The surface this nanobody covers on a lipocalin-like domain-containing protein from Cyanophyceae is built mostly of β-strands, where aliphatic side chains lie among polar and charged ones.

Target sequence: MTQGTEMTDSIVSKDALVGTWKLVEVKSVDNQQKISYPYGENPVGYTIYTQEGYMSSSIIMRNRLGLGLPIQEIFNMAYGGKAKITNLFKYLRATVRYIQAGNKYASYICKYEIRDNKLIYHIEVSLVPDFIGTDLEMAFEISEDTLVITRLYGDNKDNSVIASWQRVS

Starting nanobody: EVQLVESGGGLVQPGGSLRLSCAASGFPFSIYRMSWVRQAPGKGLEWIGRIRITGSTIYNPSLQSLVTISRDNSKNTLYLQMNSLRAEDTATYYCARDNLMDNHMDYWGQGTTVTVSS

Modelled complex:
């Protein structure tokens, strides 16, 4: 096995990841070692890994405000029917709430692989369109029914996001 | 500021046991992997093992039967239990904080010396 900085942890197979995982928490740590909670202290989310090499993940903050429109109007907006603007104030409010709700939602579907004991996501579907066609490289640990995933971010990659998951199946 | 302070070293007879402690401060201890490393007199650094965020451990295969690493996140403390000590286990023992993304150790303690002698 390698020594020093290139030493890897134990070999982890794809089979260990396959299944459904429920989100326990998401923490962010900045370069001054301060913790924050980007999705609140009690987020909701699931990640699913398939044997075929696909994964799907969705994470939300609890208690996001609804758009304040009837559901049939929301369907009309989504499926391209002819919309009539009947109350501009309600639509402006819905737009702001949509942005706020989206900022507290992470969602993507990827092909995934394990390379050099890192988890690599090749993003094919994403709430944020700019991520489509990009790759994410993450550290991960599995111990019994716990999965921990760590990703760097920020201009100098000196901030970290740590997400903890519990196996459902 | 990140600080790691080892303690518990000293003189122990061959065949004896010893538990070392590493007090951590200045960072959120529970979300970091931690390692123990030792350096015998006149020798290079020898990695002993790592305890992961999940609490699971991985050890240098040559030392696996002799050591146990544990942590207590409520006390921000890392432990190294050593058993059946031999003269060749005489060394300075260091704790280190591992980088979140890889196995690179970014902060080290001052070390505590263990001497195994009759």
């Amino acid at each position: 096995m390698t020594q020093g900085t290139e030493m890897t942890d134990s070999i982890v197979s794809k089979d260990a990841l396959v299944g459904t995982w429920k989100l326990v928490e998401v923490k962010s740590v900045d370069n001054q070692q301060k913790i924050s909670y980007p999705y609140g202290e009690n987020p909701v989310g699931y990640t699913i890994y398939t044997q075929e090499g696909y994964m799907s993940s969705s994470i939300i903050m609890r208690n996001r405000l609804g758009l304040g429109l009837p559901i049939q109007e929301i369907f009309n907006m989504a499926y391209g029917g002819k919309a009539k603007i009947t109350n501009l104030f309600k639509y402006l409010r819905a737009t702001v709430r949509y942005i706020q709700a989206g900022n507290k939602y992470a969602s993507y579907i990827c092909k995934y692989e394990i390379r050099d004991n890192k988890l690599i996501y090749h993003i094919e579907v994403s709430l944020v369109p700019d991520f489509i066609g990009t790759d994410l490289e993450m550290a991960f640990e599995i111990s019994e029914d716990t999965l921990v995933i760590t990703r760097l971010y920020g201009d100098n990659k000196d901030n970290s996001v740590i997400a903890s998951w519990q196996r459902v199946s | 500021e990140v600080q790691l302070v080892e303690s518990g070293g000293g003189l122990v007879q061959p065949g004896g046991s010893l538990r070392l402690s590493c007090a951590a401060s200045g960072f959120p201890f529970s979300i970091y992997r931690m390692s123990w490393v030792r350096q015998a007199p006149g020798k290079g650094l020898e990695w002993i093992g790592r305890i992961r965020i999940t609490g699971s451990t991985i050890y240098n295969p040559s030392l696996q039967s002799l050591v146990t690493i544990s942590r207590d996140n409520s006390k921000n403390t890392l432990y190294l239990q050593m058993n059946s000590l031999r003269a060749e286990d005489t060394a300075t023992y260091y704790c280190a904080r591992d980088n979140l993304m890889d196995n690179h150790m970014d902060y080290w303690g001052q070390g505590t010396t263990v001497t195994v002698s009759s």

Initially, CDR1 lies against target V29, Q33 and I35, CDR2 surrounds target E141, and CDR3 reaches target M138, A139 and L152. Numbering runs sequentially along each chain, without an antibody scheme. All structures and outcomes here are predictions, with no measurements behind them. Each candidate is compared with the parent, the best design up to that point.

## Candidate 1: T54I

T54I in CDR2 is computed to be favorable and is carried forward. Isoleucine gives up threonine's side-chain hydrogen bond to target E141, keeps the backbone one, and adds packing against target I142 and V148. The wider nonpolar contact probably outweighs the lost bond.

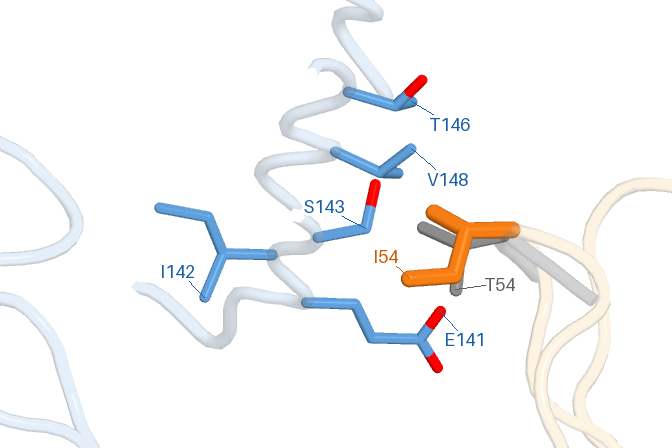
T54I, with the old side chain in gray, the new in orange, and target E141, I142, S143, T146 and V148 in blue. Throughout, dashed lines are the polar contacts of just the one model drawn; the discussion ignores those that don't recur across predictions.

## Candidate 2: R52F

The CDR2 substitution R52F is computed to be unfavorable, so the parent stands. Phenylalanine still touches target E141 but cannot replace arginine's hydrogen bond to the target I142 backbone. The binder also shifts, and its R50 loses a salt bridge to target D9. Either loss may contribute.

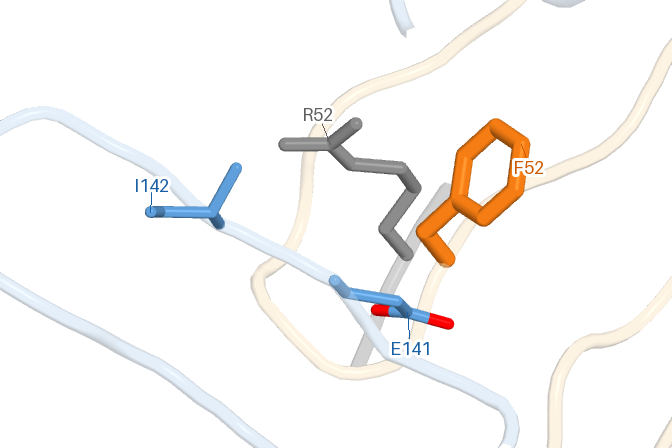
R52F beside target E141 and I142.

## Candidate 3: P28T

In CDR1, P28T is computed to be favorable and joins the parent. Proline rested against target V29, Q33 and I35, whereas threonine hydrogen-bonds to that glutamine through both backbone and side chain. Gaining the backbone NH that proline lacks plausibly helps, although binder F27 and Y32 lose their hold on target Q33.

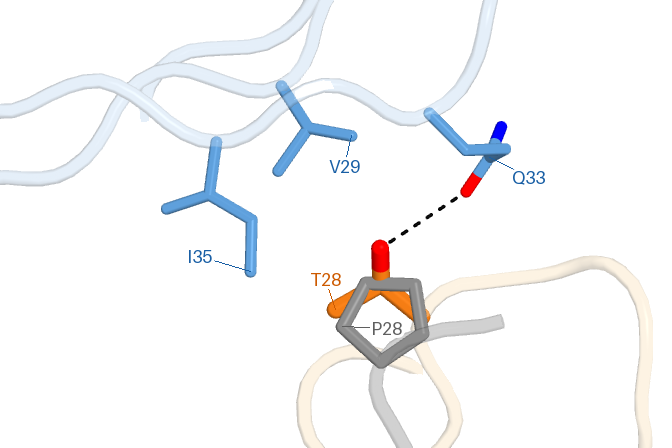
P28T with target V29, Q33 and I35.

## Candidate 4: L100Q

L100Q in CDR3 is computed to be strongly unfavorable and is dropped. Leucine's contact with target T150 gives way to glutamine's with target A139. Binder R33 also loses its salt bridge to target E141, and binder M101 leaves target M138, so the cost may be spread across the interface.

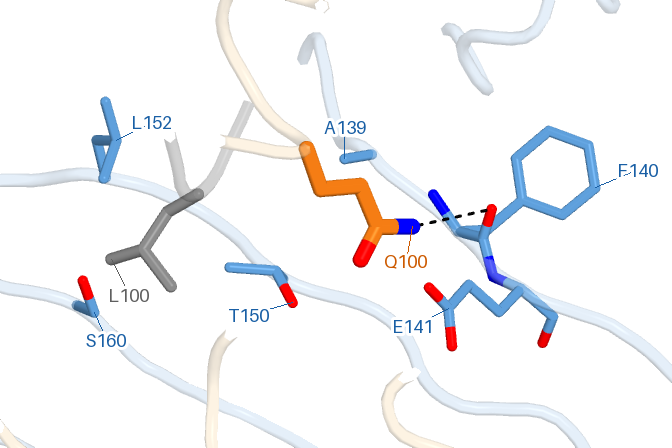
L100Q near target A139, E141, T150 and L152.

## Candidate 5: T28A, R50G

Together, T28A in CDR1 and R50G in CDR2 are computed to be unfavorable, and neither is kept. Alanine retains the backbone bond to target Q33 and trades the side-chain bond for contact with target V29 and I35. Glycine removes arginine's hydrogen bond to the target M7 backbone. Their effects cannot be separated.

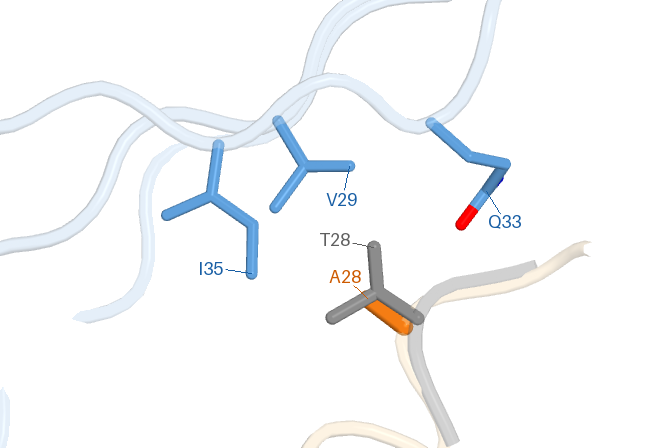
T28A against target V29, Q33 and I35.

## Candidate 6: F27R, R52H, L100H

F27R, R52H and L100H, one in each CDR, are computed to be highly unfavorable, leaving the parent in place. There, binder F27 grazes target Q33, R52 forms a salt bridge with target E141, and L100 rests on target T150. The candidate cannot be placed reliably, so its contacts offer no explanation.

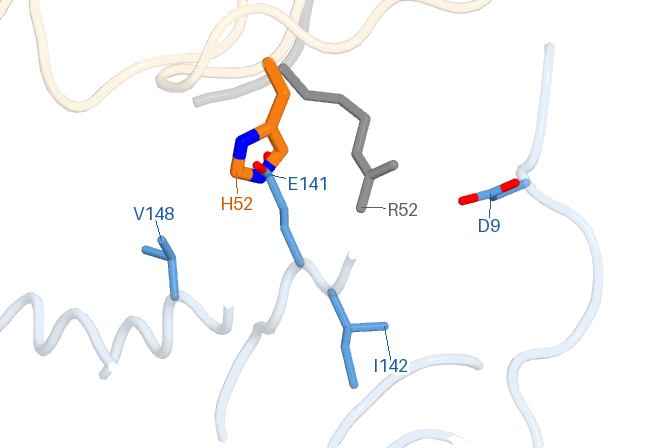
R52H, laid onto the parent's pose, with target D9, E141, I142 and V148.

## Candidate 7: F27S, T28F, M101L

Combining F27S and T28F in CDR1 with M101L in CDR3 is computed to be strongly unfavorable, and all are discarded. Both new CDR1 residues only brush target I35, and threonine's bonds to target Q33 disappear. Leucine keeps methionine's contacts with target A139 and L152 and adds a backbone bond to target K118, but misses target M138. The salt bridge from binder R33 goes too, leaving several possible causes.

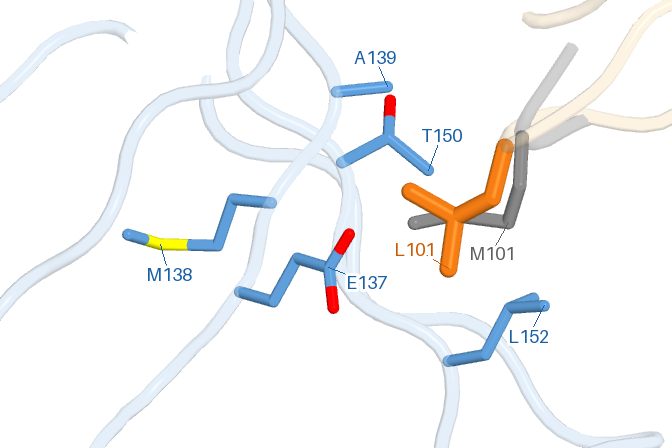
M101L among target M138, A139, T150 and L152.

## Candidate 8: F27I

F27I in CDR1 is computed to be neutral, and the parent keeps phenylalanine. Both side chains merely skim target Q33, which may explain why exchanging one hydrophobic residue for another matters little.

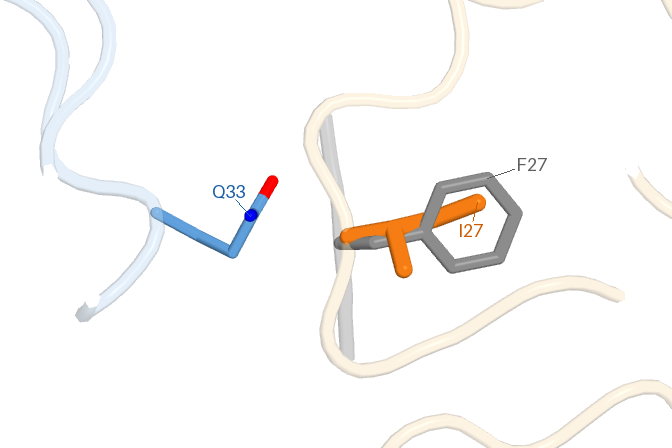
F27I next to target Q33.

## Candidate 9: T28V, R52L, I58D

T28V in CDR1, with R52L and I58D in CDR2, is computed to be favorable, and this candidate becomes the parent. Valine, shaped like threonine but nonpolar, keeps the backbone bond to target Q33 while packing against it and target V29 and I35. Leucine stays against target E141 without arginine's polar bonds. Aspartate gives up isoleucine's contact with target D9 and scarcely reaches target T8. Valine's fit is a plausible contributor, but no substitution is isolated.

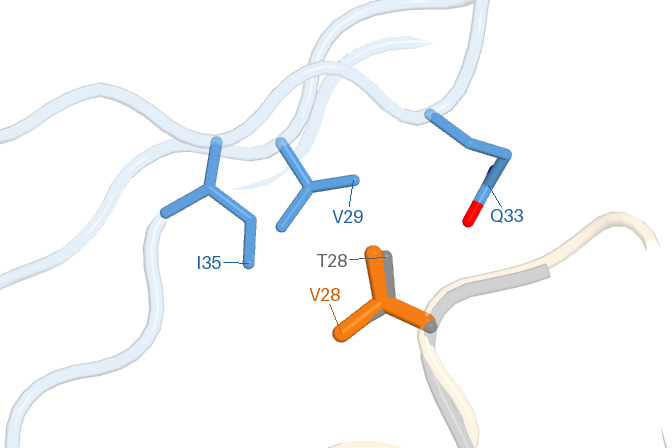
T28V alongside target V29, Q33 and I35.

## Candidate 10: V28N, I54K

The pairing of V28N in CDR1 and I54K in CDR2 is computed to be very unfavorable and is set aside. No dependable binding geometry emerges. In the parent, V28 meets target V29 and I35, and I54 meets target I142 and V148. Polar or charged replacements may suit these nonpolar patches poorly.

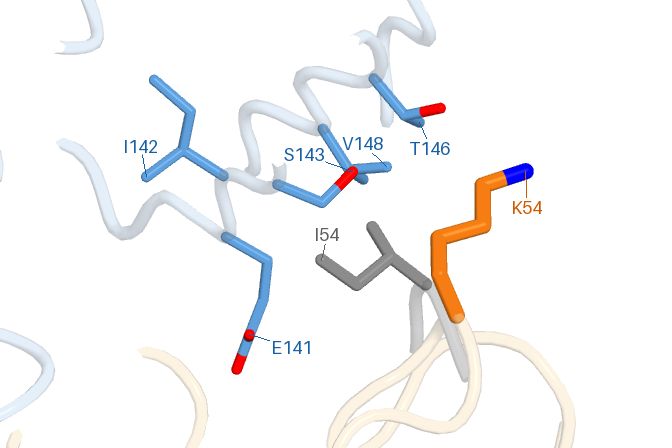
I54K with target E141, I142, S143 and V148.

## Candidate 11: D98E, L100Q

In CDR3, D98E and L100Q are computed to be favorable, and both are retained. The binder shifts, and glutamine keeps leucine's packing against target T150 and L152 while adding a hydrogen bond to target S160. Binder position 98 has no consistent target contact before or after. Since L100Q alone was strongly unfavorable in candidate 4, its effect seems to depend on E98, the substitutions from candidate 9, or both.

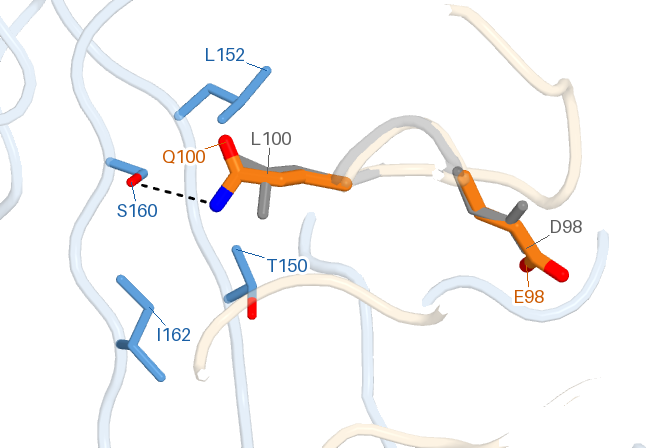
L100Q and D98E, shown with target T150, L152, S160 and I162.

## Candidate 12: V28W, S56Q

V28W in CDR1 plus S56Q in CDR2 is computed to be strongly unfavorable, so the parent is unchanged. Tryptophan hydrogen-bonds to target Q33 but loses valine's contact with target V29. Glutamine just grazes target I142 and S143, where serine made no lasting contact. The binder moves and its Q100 leaves target L152, perhaps to accommodate the bulky indole.

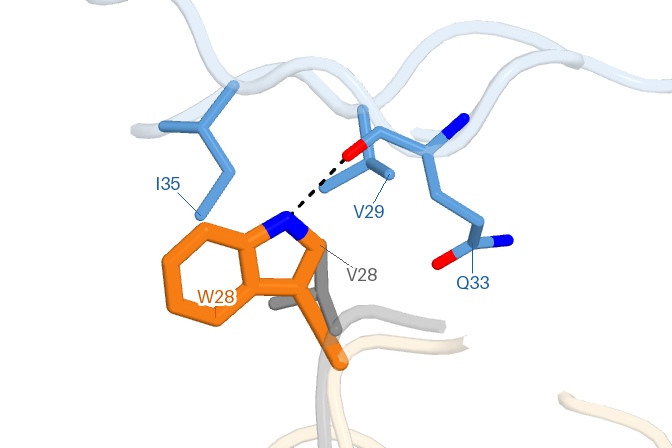
V28W beside target V29, Q33 and I35.

## Candidate 13: F27L, S30G, R33E

Within CDR1, F27L, S30G and R33E are computed to be highly unfavorable, and none goes forward. Leucine preserves contact with target Q33, while glycine loses only a glancing touch on target K27. R33E replaces a salt bridge to target E141 with two neighboring negative charges. That repulsion is the likeliest cause, though binder Q100 also loses its bond to target S160.

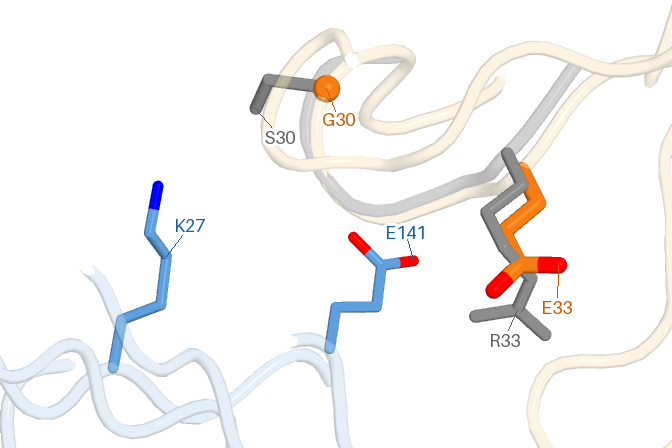
R33E and S30G with target K27 and E141.

## Candidate 14: S30D, I54T

With S30D in CDR1 and I54T in CDR2, the result is computed to be unfavorable, and the parent stays. Aspartate gains a salt bridge to target K27, but threonine loses isoleucine's packing against target E141, I142 and V148 as the binder shifts. In line with candidate 1, the lost packing probably outweighs the new charge pair.

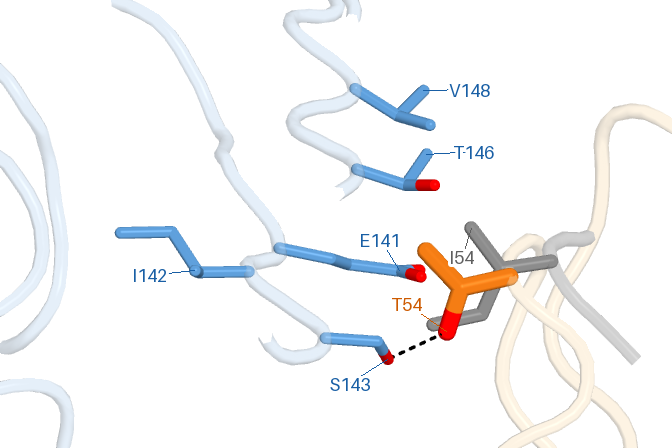
I54T among target E141, I142, S143, T146 and V148.

## Candidate 15: I31V, L52R

I31V in CDR1 and L52R in CDR2 are computed to make little difference and are not adopted. Valine keeps contact with target I162 and exchanges target V29 for K27. Arginine, like leucine, simply lies against target E141, which suggests that its charge adds little in this setting.

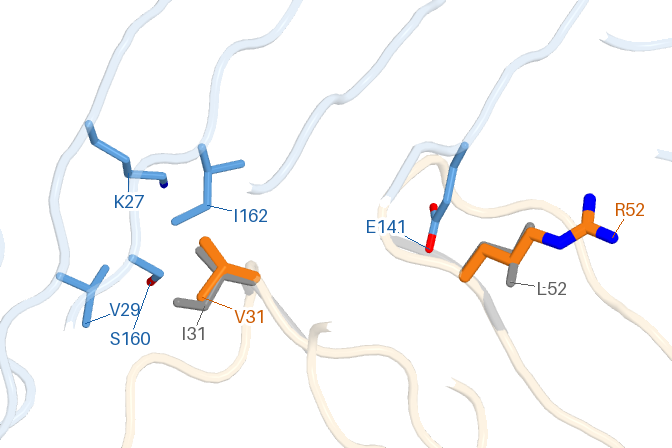
I31V and L52R near target K27, V29, E141 and I162.

## The resulting design

Candidate 11 is the best overall, with predicted binding far more favorable than the start's and a confidently modelled interface. Relative to the start, it carries P28V, R52L, T54I, I58D, D98E and L100Q.

Final sequence: EVQLVESGGGLVQPGGSLRLSCAASGFVFSIYRMSWVRQAPGKGLEWIGRILIIGSTDYNPSLQSLVTISRDNSKNTLYLQMNSLRAEDTATYYCARENQMDNHMDYWGQGTTVTVSS

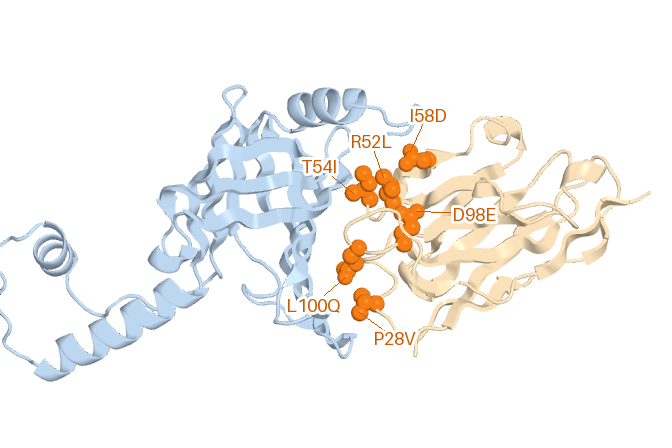
The final complex, with the target in pale blue, the binder in pale orange, and side chains that differ from the start as orange spheres.

## What this target wants

Around target E141, the predictions favor a salt bridge from binder R33 and backbone hydrogen bonds from binder I53 and I54. Isoleucine at 54, reaching target I142 and V148, is the best-supported side-chain choice. At binder position 28, they favor a compact β-branched residue whose backbone bonds to target Q33, with valine also covering target V29 and I35. In CDR3, M101 spans target K118, M138, A139 and L152, while Q100 bonds to target S160 but is favored only in the later sequence context.

Binder positions 27 and 31 appear to tolerate conservative hydrophobic changes, and 52 accepts leucine or arginine. The predictions argue against phenylalanine at 52 and threonine at 54. On the less direct evidence of combined substitutions, they also discourage an acid at 33, lysine at 54, and asparagine or large aromatics at 28.